The starting design is a 63-residue minibinder that rests two helices against the target, an AbiEi antitoxin C-terminal domain-containing protein. Every structure and binding effect described here is a computed prediction, not a measurement.

Target: MKPNIIRKKTLSSREIDLLTRLEFEGKEVYTRGEIYSFCGNGQKGAYLIKKLLEKKRLRRIVKNVYLFIPMKAPEGAWVGNEYVIAKALARAAKYYIGYSSVFNSYGFTGQVAQMIHVVNEKYSLTKTFAGVRYRLIKVLPDRIYGLETRRIRGEDIAFASRERALIDVFEFYDVRKASDILSEQLKNADVVALAEYIARYPVQTIRRRMGYFLERLKVSGGLLSRIDAGKKGYSLLYDAEIKKGKIDKRWRVVVNG

Starting binder: MSENLKIQIKFLRRFLRLLLEKMKSNSEGGEEDIIRHMRHFIDLFKFFLEEEEEEEEEEEEEE

Structure prediction before any mutation:
């Protein structure tokens, strides 16, 4: 059986106009403002949104953000692309799709992520939509960089670049696993970009740890000189409760294992 | 003419109008986008045509 939006109960001329415009624009997700602009005024737009929600040609993701159900999709069966929805959940905030959401695509792990991580400047929440789990992780805006854009279903979606993802593994995994990933994947990375991103990263412990490992991986001293390990204190190299070890004065780490 | 067919025709006409307006604006780098919209129109047309064929078959089976 083929789904048929046209076989649903009557559609008004204005409803057809809006649905045609949404289909033509080719996006899966629209804001209230975008719909209002297509309708010419907010009163008409609000009425049409209400009717199309009732007719299941729109589905609310969050306040003022709607999933458009394409003409060829069965009523209620369309789920949308998970990355387009992830962007929509961040609304207007700076964001990127990262952590485990990209690690498999770069070959860092063999496992597909069980949820979509949205690193962003504004929201901290977990939400399930259409059977997919999303984790929005709030960070300061100075952590939102080192990204690449992928075009998906008519949307430009921000993802962590390979080099940014290498920093993110040191936030996401224990240091032993993170260092193993770095060691295996450095050959596939733009080492200049990686060093620049590390130097810019605001967490001193991460700069210290990654600088230490990159030196052991024979990255040139010129690149490593960009990475500031700070002037005071020391960080444990590994995430351990109590550990003693040799001091690396250049990177200001205690090699505790 | 069935009400479903009337709606499909209105939809296709309006989609085509939007496409023609986009072709008139003809900015540099827009050719791939126009081709993408043309493919979309053709897919919708085929989808609607298949629906009409299925409706005719269903009516014949009910006889």
């Amino acid at each position: 059986m083929k789904p048929n939006i046209i076989r649903k109960k009557t559609l008004s001329s204005r409803e057809i106009d809006l649905l045609t415009r949404l289909e033509f624009e080719g996006k899966e997700v629209y804001t209230r403002g975008e719909i209002y602009s297509f309708c010419g005024n907010g009163q008409k737009g609000a009425y049409l949104i209400k009717k199309l929600l009732e007719k299941k040609r729109l589905r609310r993701i969050v306040k003022n953000v709607y999933l458009f159900i394409p003409m060829k999709a069965p009523e209620g069966a369309w789920v949308g692309n998970e990355y387009v929805i992830a962007k929509a959940l961040a609304r207007a905030a700076k964001y990127y799709i990262g952590y485990s959401s990209v690690f498999n695509s770069y070959g860092f792990t063999g496992q597909v992520a069980q949820m979509i991580h949205v690193v962003n400047e504004k929201y901290s929440l977990t939400k399930t939509f259409a059977g997919v789990r999303y984790r929005l992780i709030k960070v300061l805006p100075d952590r939102i960089y080192g990204l690449e854009t992928r075009r998906i279903r008519g949307e430009d979606i921000a993802f962590a670049s390979r080099e940014r993802a290498l920093i993110d593994v040191f936030e996401f995994y224990d240091v032993r696993k993170a260092s193993d990933i770095l060691s295996e994947q450095l050959k596939n990375a733009d080492v200049v970009a990686l060093a620049e991103y590390i130097a810019r990263y605001p967490v001193q412990t991460i700069r210290r740890r990654m600088g230490y490992f990159l030196e052991r991986l024979k990255v040139s001293g010129g690149l490593l000189s960009r990475i500031d390990a700070g002037k005071k204190g020391y960080s444990l190299l590994y995430d351990a409760e109590i550990k003693k070890g040799k001091i690396d004065k250049r990177w200001r780490v205690v090699v505790n294992g | 003419m069935s009400e479903n067919l009337k709606i499909q025709i209105k939809f296709l006409r309006r989609f085509l109008r939007l496409l023609l307006e986009k072709m008139k604006s003809n900015s540099e780098g827009g050719e791939e986008d126009i081709i993408r919209h043309m493919r979309h129109f053709i897919d919708l047309f085929k989808f609607f045509l298949e629906e009409e064929e299925e409706e005719e078959e269903e009516e014949e089976e009910e006889e």

Binder helix 1 lays I7, F11, F15 and L18 along a helical target surface formed by I16, L19, T20, E23 and F24, while binder R14 makes a salt bridge with target D17. From helix 2, H40 hydrogen-bonds to target E23, L44 and F47 meet target loop residue K72, and E55 and E58 pair with target R7. Each mutant is built on and compared with the reference, the best design so far.

## Mutant 1

K to Y at position 10, F to I at 15 and H to Q at 37 are together predicted to destabilize the complex greatly. In the reference, K10 touches target I16, F15 covers target T20, E23 and F24, and H37 hydrogen-bonds to the backbone of target F24. Isoleucine may cover that patch less well than a ring, but the mutant cannot be placed reliably, and it is dropped.

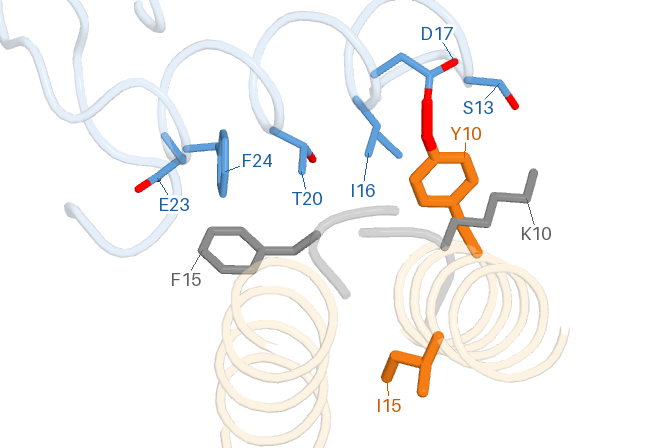
Binder K10Y and F15I near target I16, T20, E23 and F24, with old side chains gray, new ones orange and target residues blue. These views use one predicted model apiece and draw its polar contacts as dashes; the text follows the consensus of the predictions, so the two can differ.

## Mutant 2

This mutant changes F to L at position 11, R to I at 14 and F to H at 48. Strong destabilization is predicted, so the reference stays. F11 spans target I16, L19, T20, E23 and M71, whereas F48 only grazes the target. The new binding arrangement is uncertain, but leucine probably fills less of that space, and isoleucine cannot replace the salt bridge to target D17.

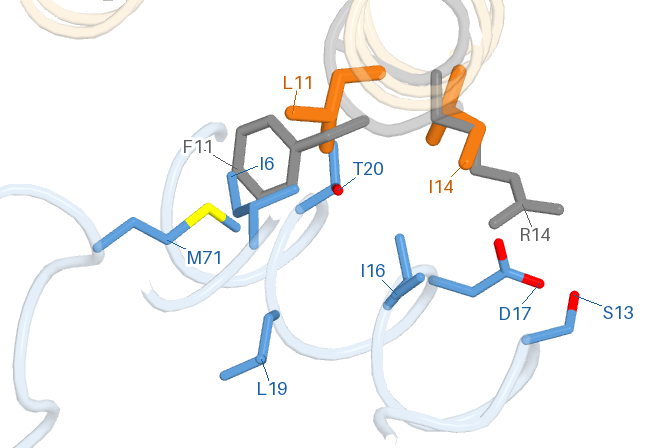
Binder F11L and R14I beside target I16, D17, T20 and M71.

## Mutant 3

Substituting I to Y at position 7 and K to I at 22 is predicted to destabilize the complex, and neither is kept. Y7 retains target I16, adds target I6 and L11, and hydrogen-bonds to the latter's backbone. I22 touches target F24, as lysine does. These contacts do not explain the loss.

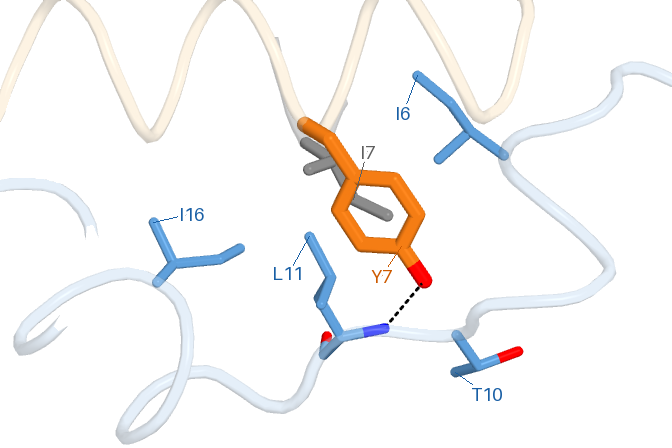
Binder I7Y with target I6, L11 and I16.

## Mutant 4

With F to P at position 11, L to V at 18 and E to R at 54, the complex is predicted to be severely destabilized. No dependable binding geometry emerges. Proline removes the broad contact of F11 and, lacking a backbone NH, probably disturbs helix 1. Valine also shortens the side chain that reaches target T20, R21 and F24. The reference stands.

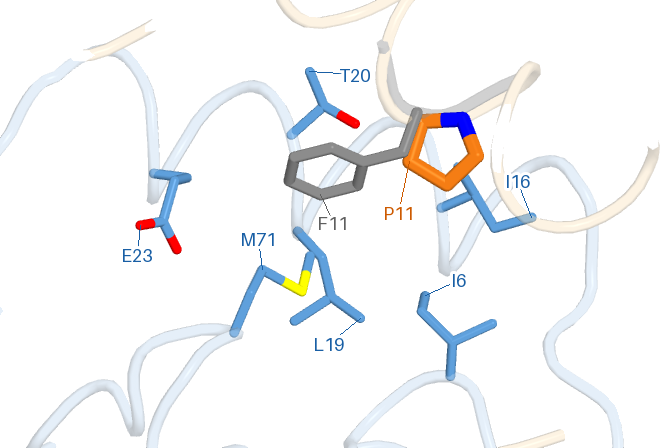
Binder F11P overlaid on the reference pose, near target I16, L19 and M71.

## Mutant 5

R to N at position 14 and F to Y at 15 are predicted to stabilize the complex, and this mutant becomes the reference. N14 trades the salt bridge with target D17 for a hydrogen bond and still touches target T20, while Y15 keeps a ring over target T20, E23 and F24. Hydrogen bonds from position 14 to target S13 and from H37 to target F24 disappear, so the contacts give no clear reason for the gain.

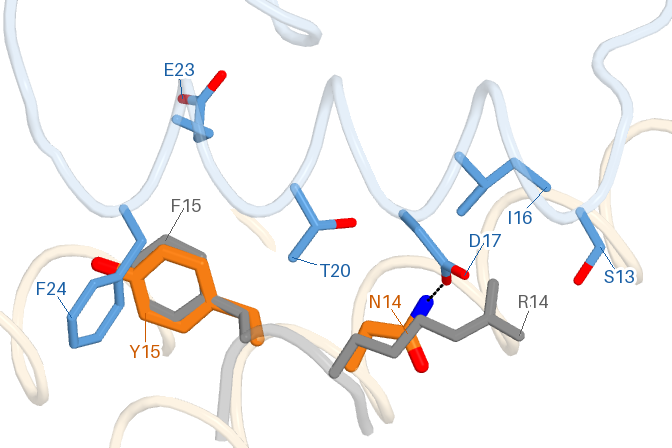
Binder R14N and F15Y against target D17, T20, E23 and F24.

## Mutant 6

Changing I to F at position 7 and H to Q at 37 leaves predicted stability about the same. F7 extends to target M71, Q37 restores the hydrogen bond to the backbone of target F24, and F47 reaches target R7, but F11 loses target I16. Gains and losses may cancel, and neither substitution is carried forward.

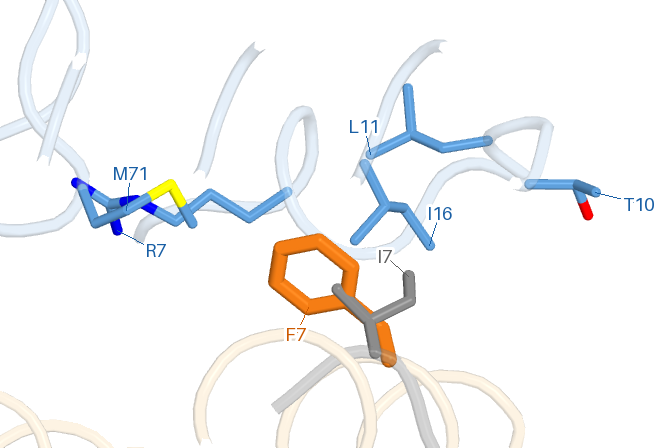
Binder I7F among target L11, I16 and M71.

## Mutant 7

The pair N to D at position 4 and K to I at 22 is predicted to destabilize the complex and is discarded. D4 gains a contact with target K8, and I22 stays against target F24. Mutant 3 shares the substitution at 22, suggesting that lysine suits this helical site better than a β-branched side chain, though neither mutant isolates it.

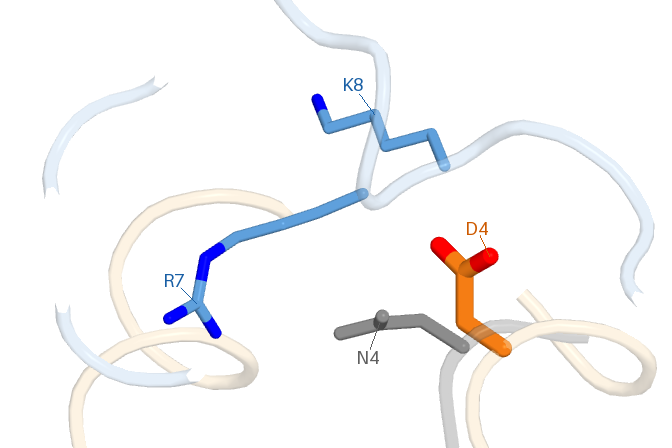
Binder N4D near target R7 and K8.

## Mutant 8

Here the substitutions are N to F at position 4, Q to A at 8 and K to E at 10. They are predicted to stabilize the complex, and all enter the reference. F4 adds a hydrophobic contact with target I6, while position 8 still has no lasting partner. E10 stays against target I16 and accepts a hydrogen bond from target S13. Elsewhere, binder R17 gains a salt bridge with target D17, and F47 meets target M71. Any of these could contribute.

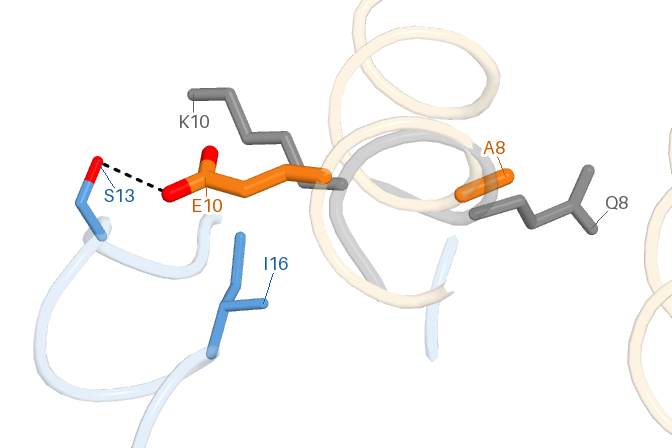
Binder K10E and Q8A, shown with target S13 and I16.

## Mutant 9

Y to E at position 15, K to I at 22 and E to K at 51 are predicted to destabilize the complex sharply. The mutant's placement is unresolved, but charge repulsion is plausible: glutamate replaces the ring beside target E23, and lysine replaces an acid that lies by target R7. The reference is unchanged.

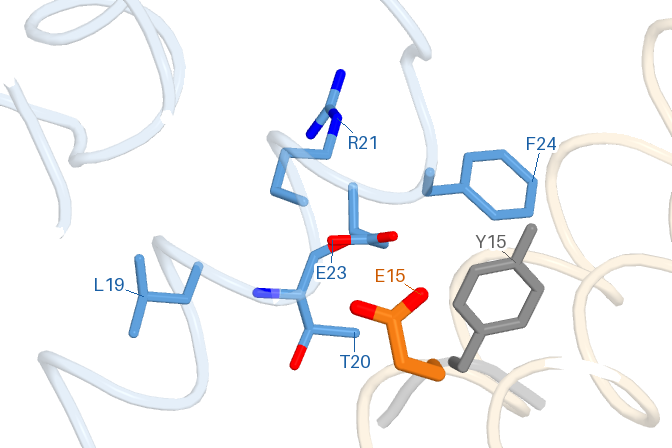
Binder Y15E superimposed on the reference pose, with target T20, E23 and F24.

## Mutant 10

For N to S at position 14 and L to P at 18, the prediction is a large destabilization, and both are dropped. In the reference, both residues touch target T20, and L18 also meets target R21 and F24. Proline probably sacrifices that packing and distorts helix 1, although there is no trustworthy bound structure to confirm it.

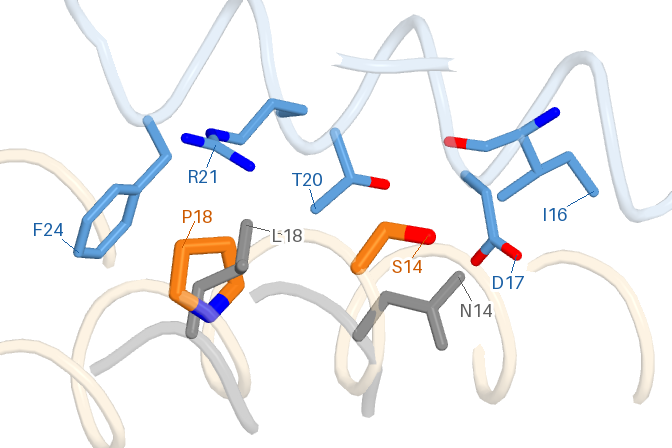
Binder N14S and L18P laid onto the reference pose, by target D17, T20, R21 and F24.

## Mutant 11

In helix 2, F to E at position 47 and E to W at 54 are predicted to destabilize the complex. E47 keeps target K72 but loses target M71, and binder L44 parts from target K72. W54 finds target M1, which apparently does not make up for poorer hydrophobic coverage of the M71 loop. The reference holds.

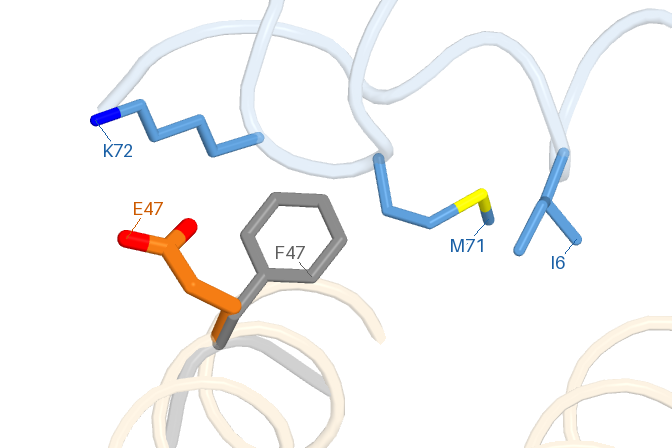
Binder F47E next to target M71 and K72.

## Mutant 12

Combining F to P at position 11 with L to F at 18 is predicted to destabilize the complex heavily, so the mutant is set aside. As in mutant 4, the new contacts cannot be assigned. Proline in place of the ring that spans target I16, L19 and M71 is the likely common cause, leaving the effect of F18 unknown.

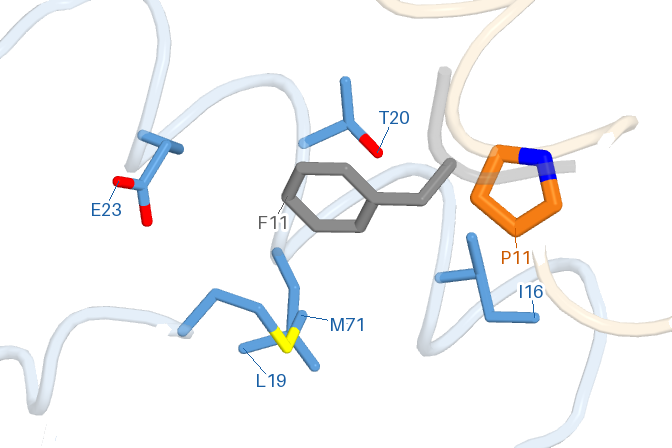
Binder F11P mapped onto the reference pose, facing target I16, L19, T20 and M71.

## Mutant 13

This mutant carries I to W at position 7, E to T at 10 and F to Y at 11. It is predicted to destabilize the complex and is not kept. Y11 gains hydrogen bonds to target E23 and the backbone of target L19. However, W7 trades target I16 for M71, T10 loses the hydrogen bond to target S13, and binder R17 no longer pairs with target D17. Those losses, or the cost of burying a hydroxyl, may outweigh the new bonds.

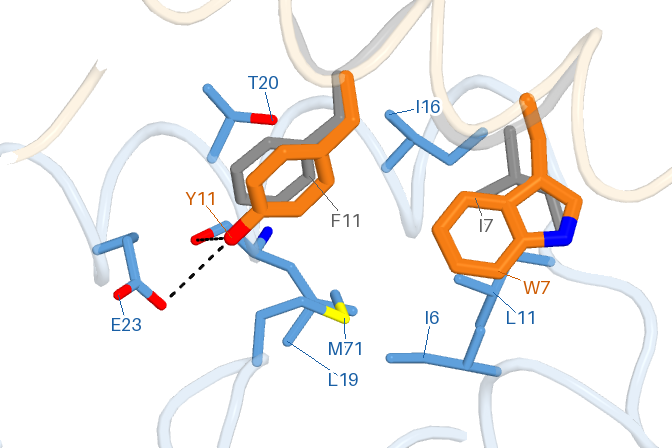
Binder F11Y and I7W with target L11, I16, L19, E23 and M71.

## Mutant 14

I to F at position 7, now with E to I at 55, is predicted to stabilize the complex, and both join the reference. F7 keeps target I6, L11 and I16 and adds M71, plausibly filling this hydrophobic patch better. Unlike in mutant 6, F11 retains target I16. Position 55 exchanges its salt bridge with target R7 for nonpolar contact, while binder E54 takes up the pairing. L44 also shifts from target K72 to M71. The two substitutions' shares of the gain cannot be separated.

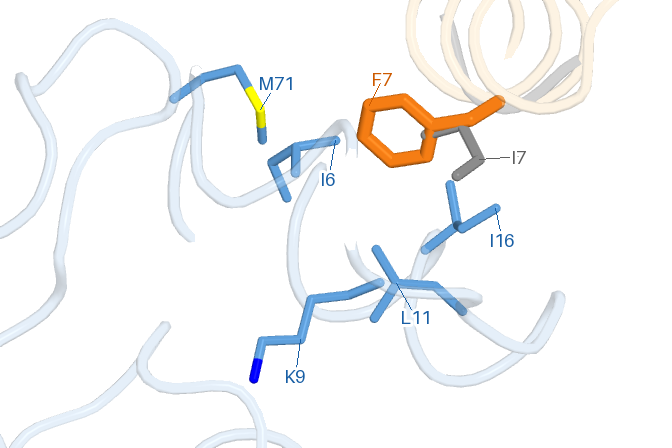
Binder I7F amid target I6, L11, I16 and M71.

## Mutant 15

I to M at position 55 and E to F at 58 are predicted to be roughly neutral. Both new side chains touch target P3, but position 58 gives up its salt bridge with target R7, and binder F4 loses target I6. The trade appears even, and the reference stays.

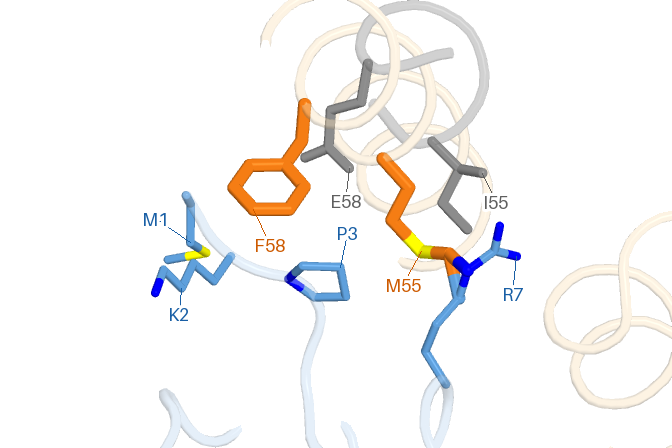
Binder I55M and E58F near target P3 and R7.

## The resulting design

Mutant 14 is the best overall, with a complex predicted to be far more stable than the starting one. It carries N4F, I7F, Q8A, K10E, R14N, F15Y and E55I.

Final binder: MSEFLKFAIEFLRNYLRLLLEKMKSNSEGGEEDIIRHMRHFIDLFKFFLEEEEEIEEEEEEEE

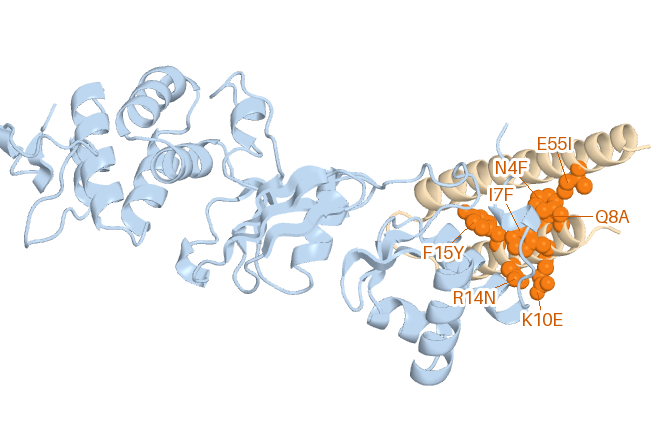
The whole final complex, with the target pale blue, the binder pale orange and side chains that differ from the start as orange spheres.

The predictions favor an intact helix 1 with a broad hydrophobic face: phenylalanine at binder positions 4, 7 and 11 over target I6, L11, I16, L19 and M71, then an aromatic ring at 15 and leucine at 18 over target T20 and F24. Alongside, the polar binder residues E10, N14 and R17 engage target S13 and D17. On helix 2, the favored design keeps H40 at target E23, hydrophobic L44 and F47 at the target's M71 loop, and glutamates at 51, 54 and 58 around target R7, with I55 against it.

Because substitutions always come in groups, the preference at any single position is an inference. The predictions argue against proline in helix 1, losing the rings at 11, 15 or 47, and isoleucine at 22. Added contacts or hydrogen bonds do not by themselves ensure better predicted binding.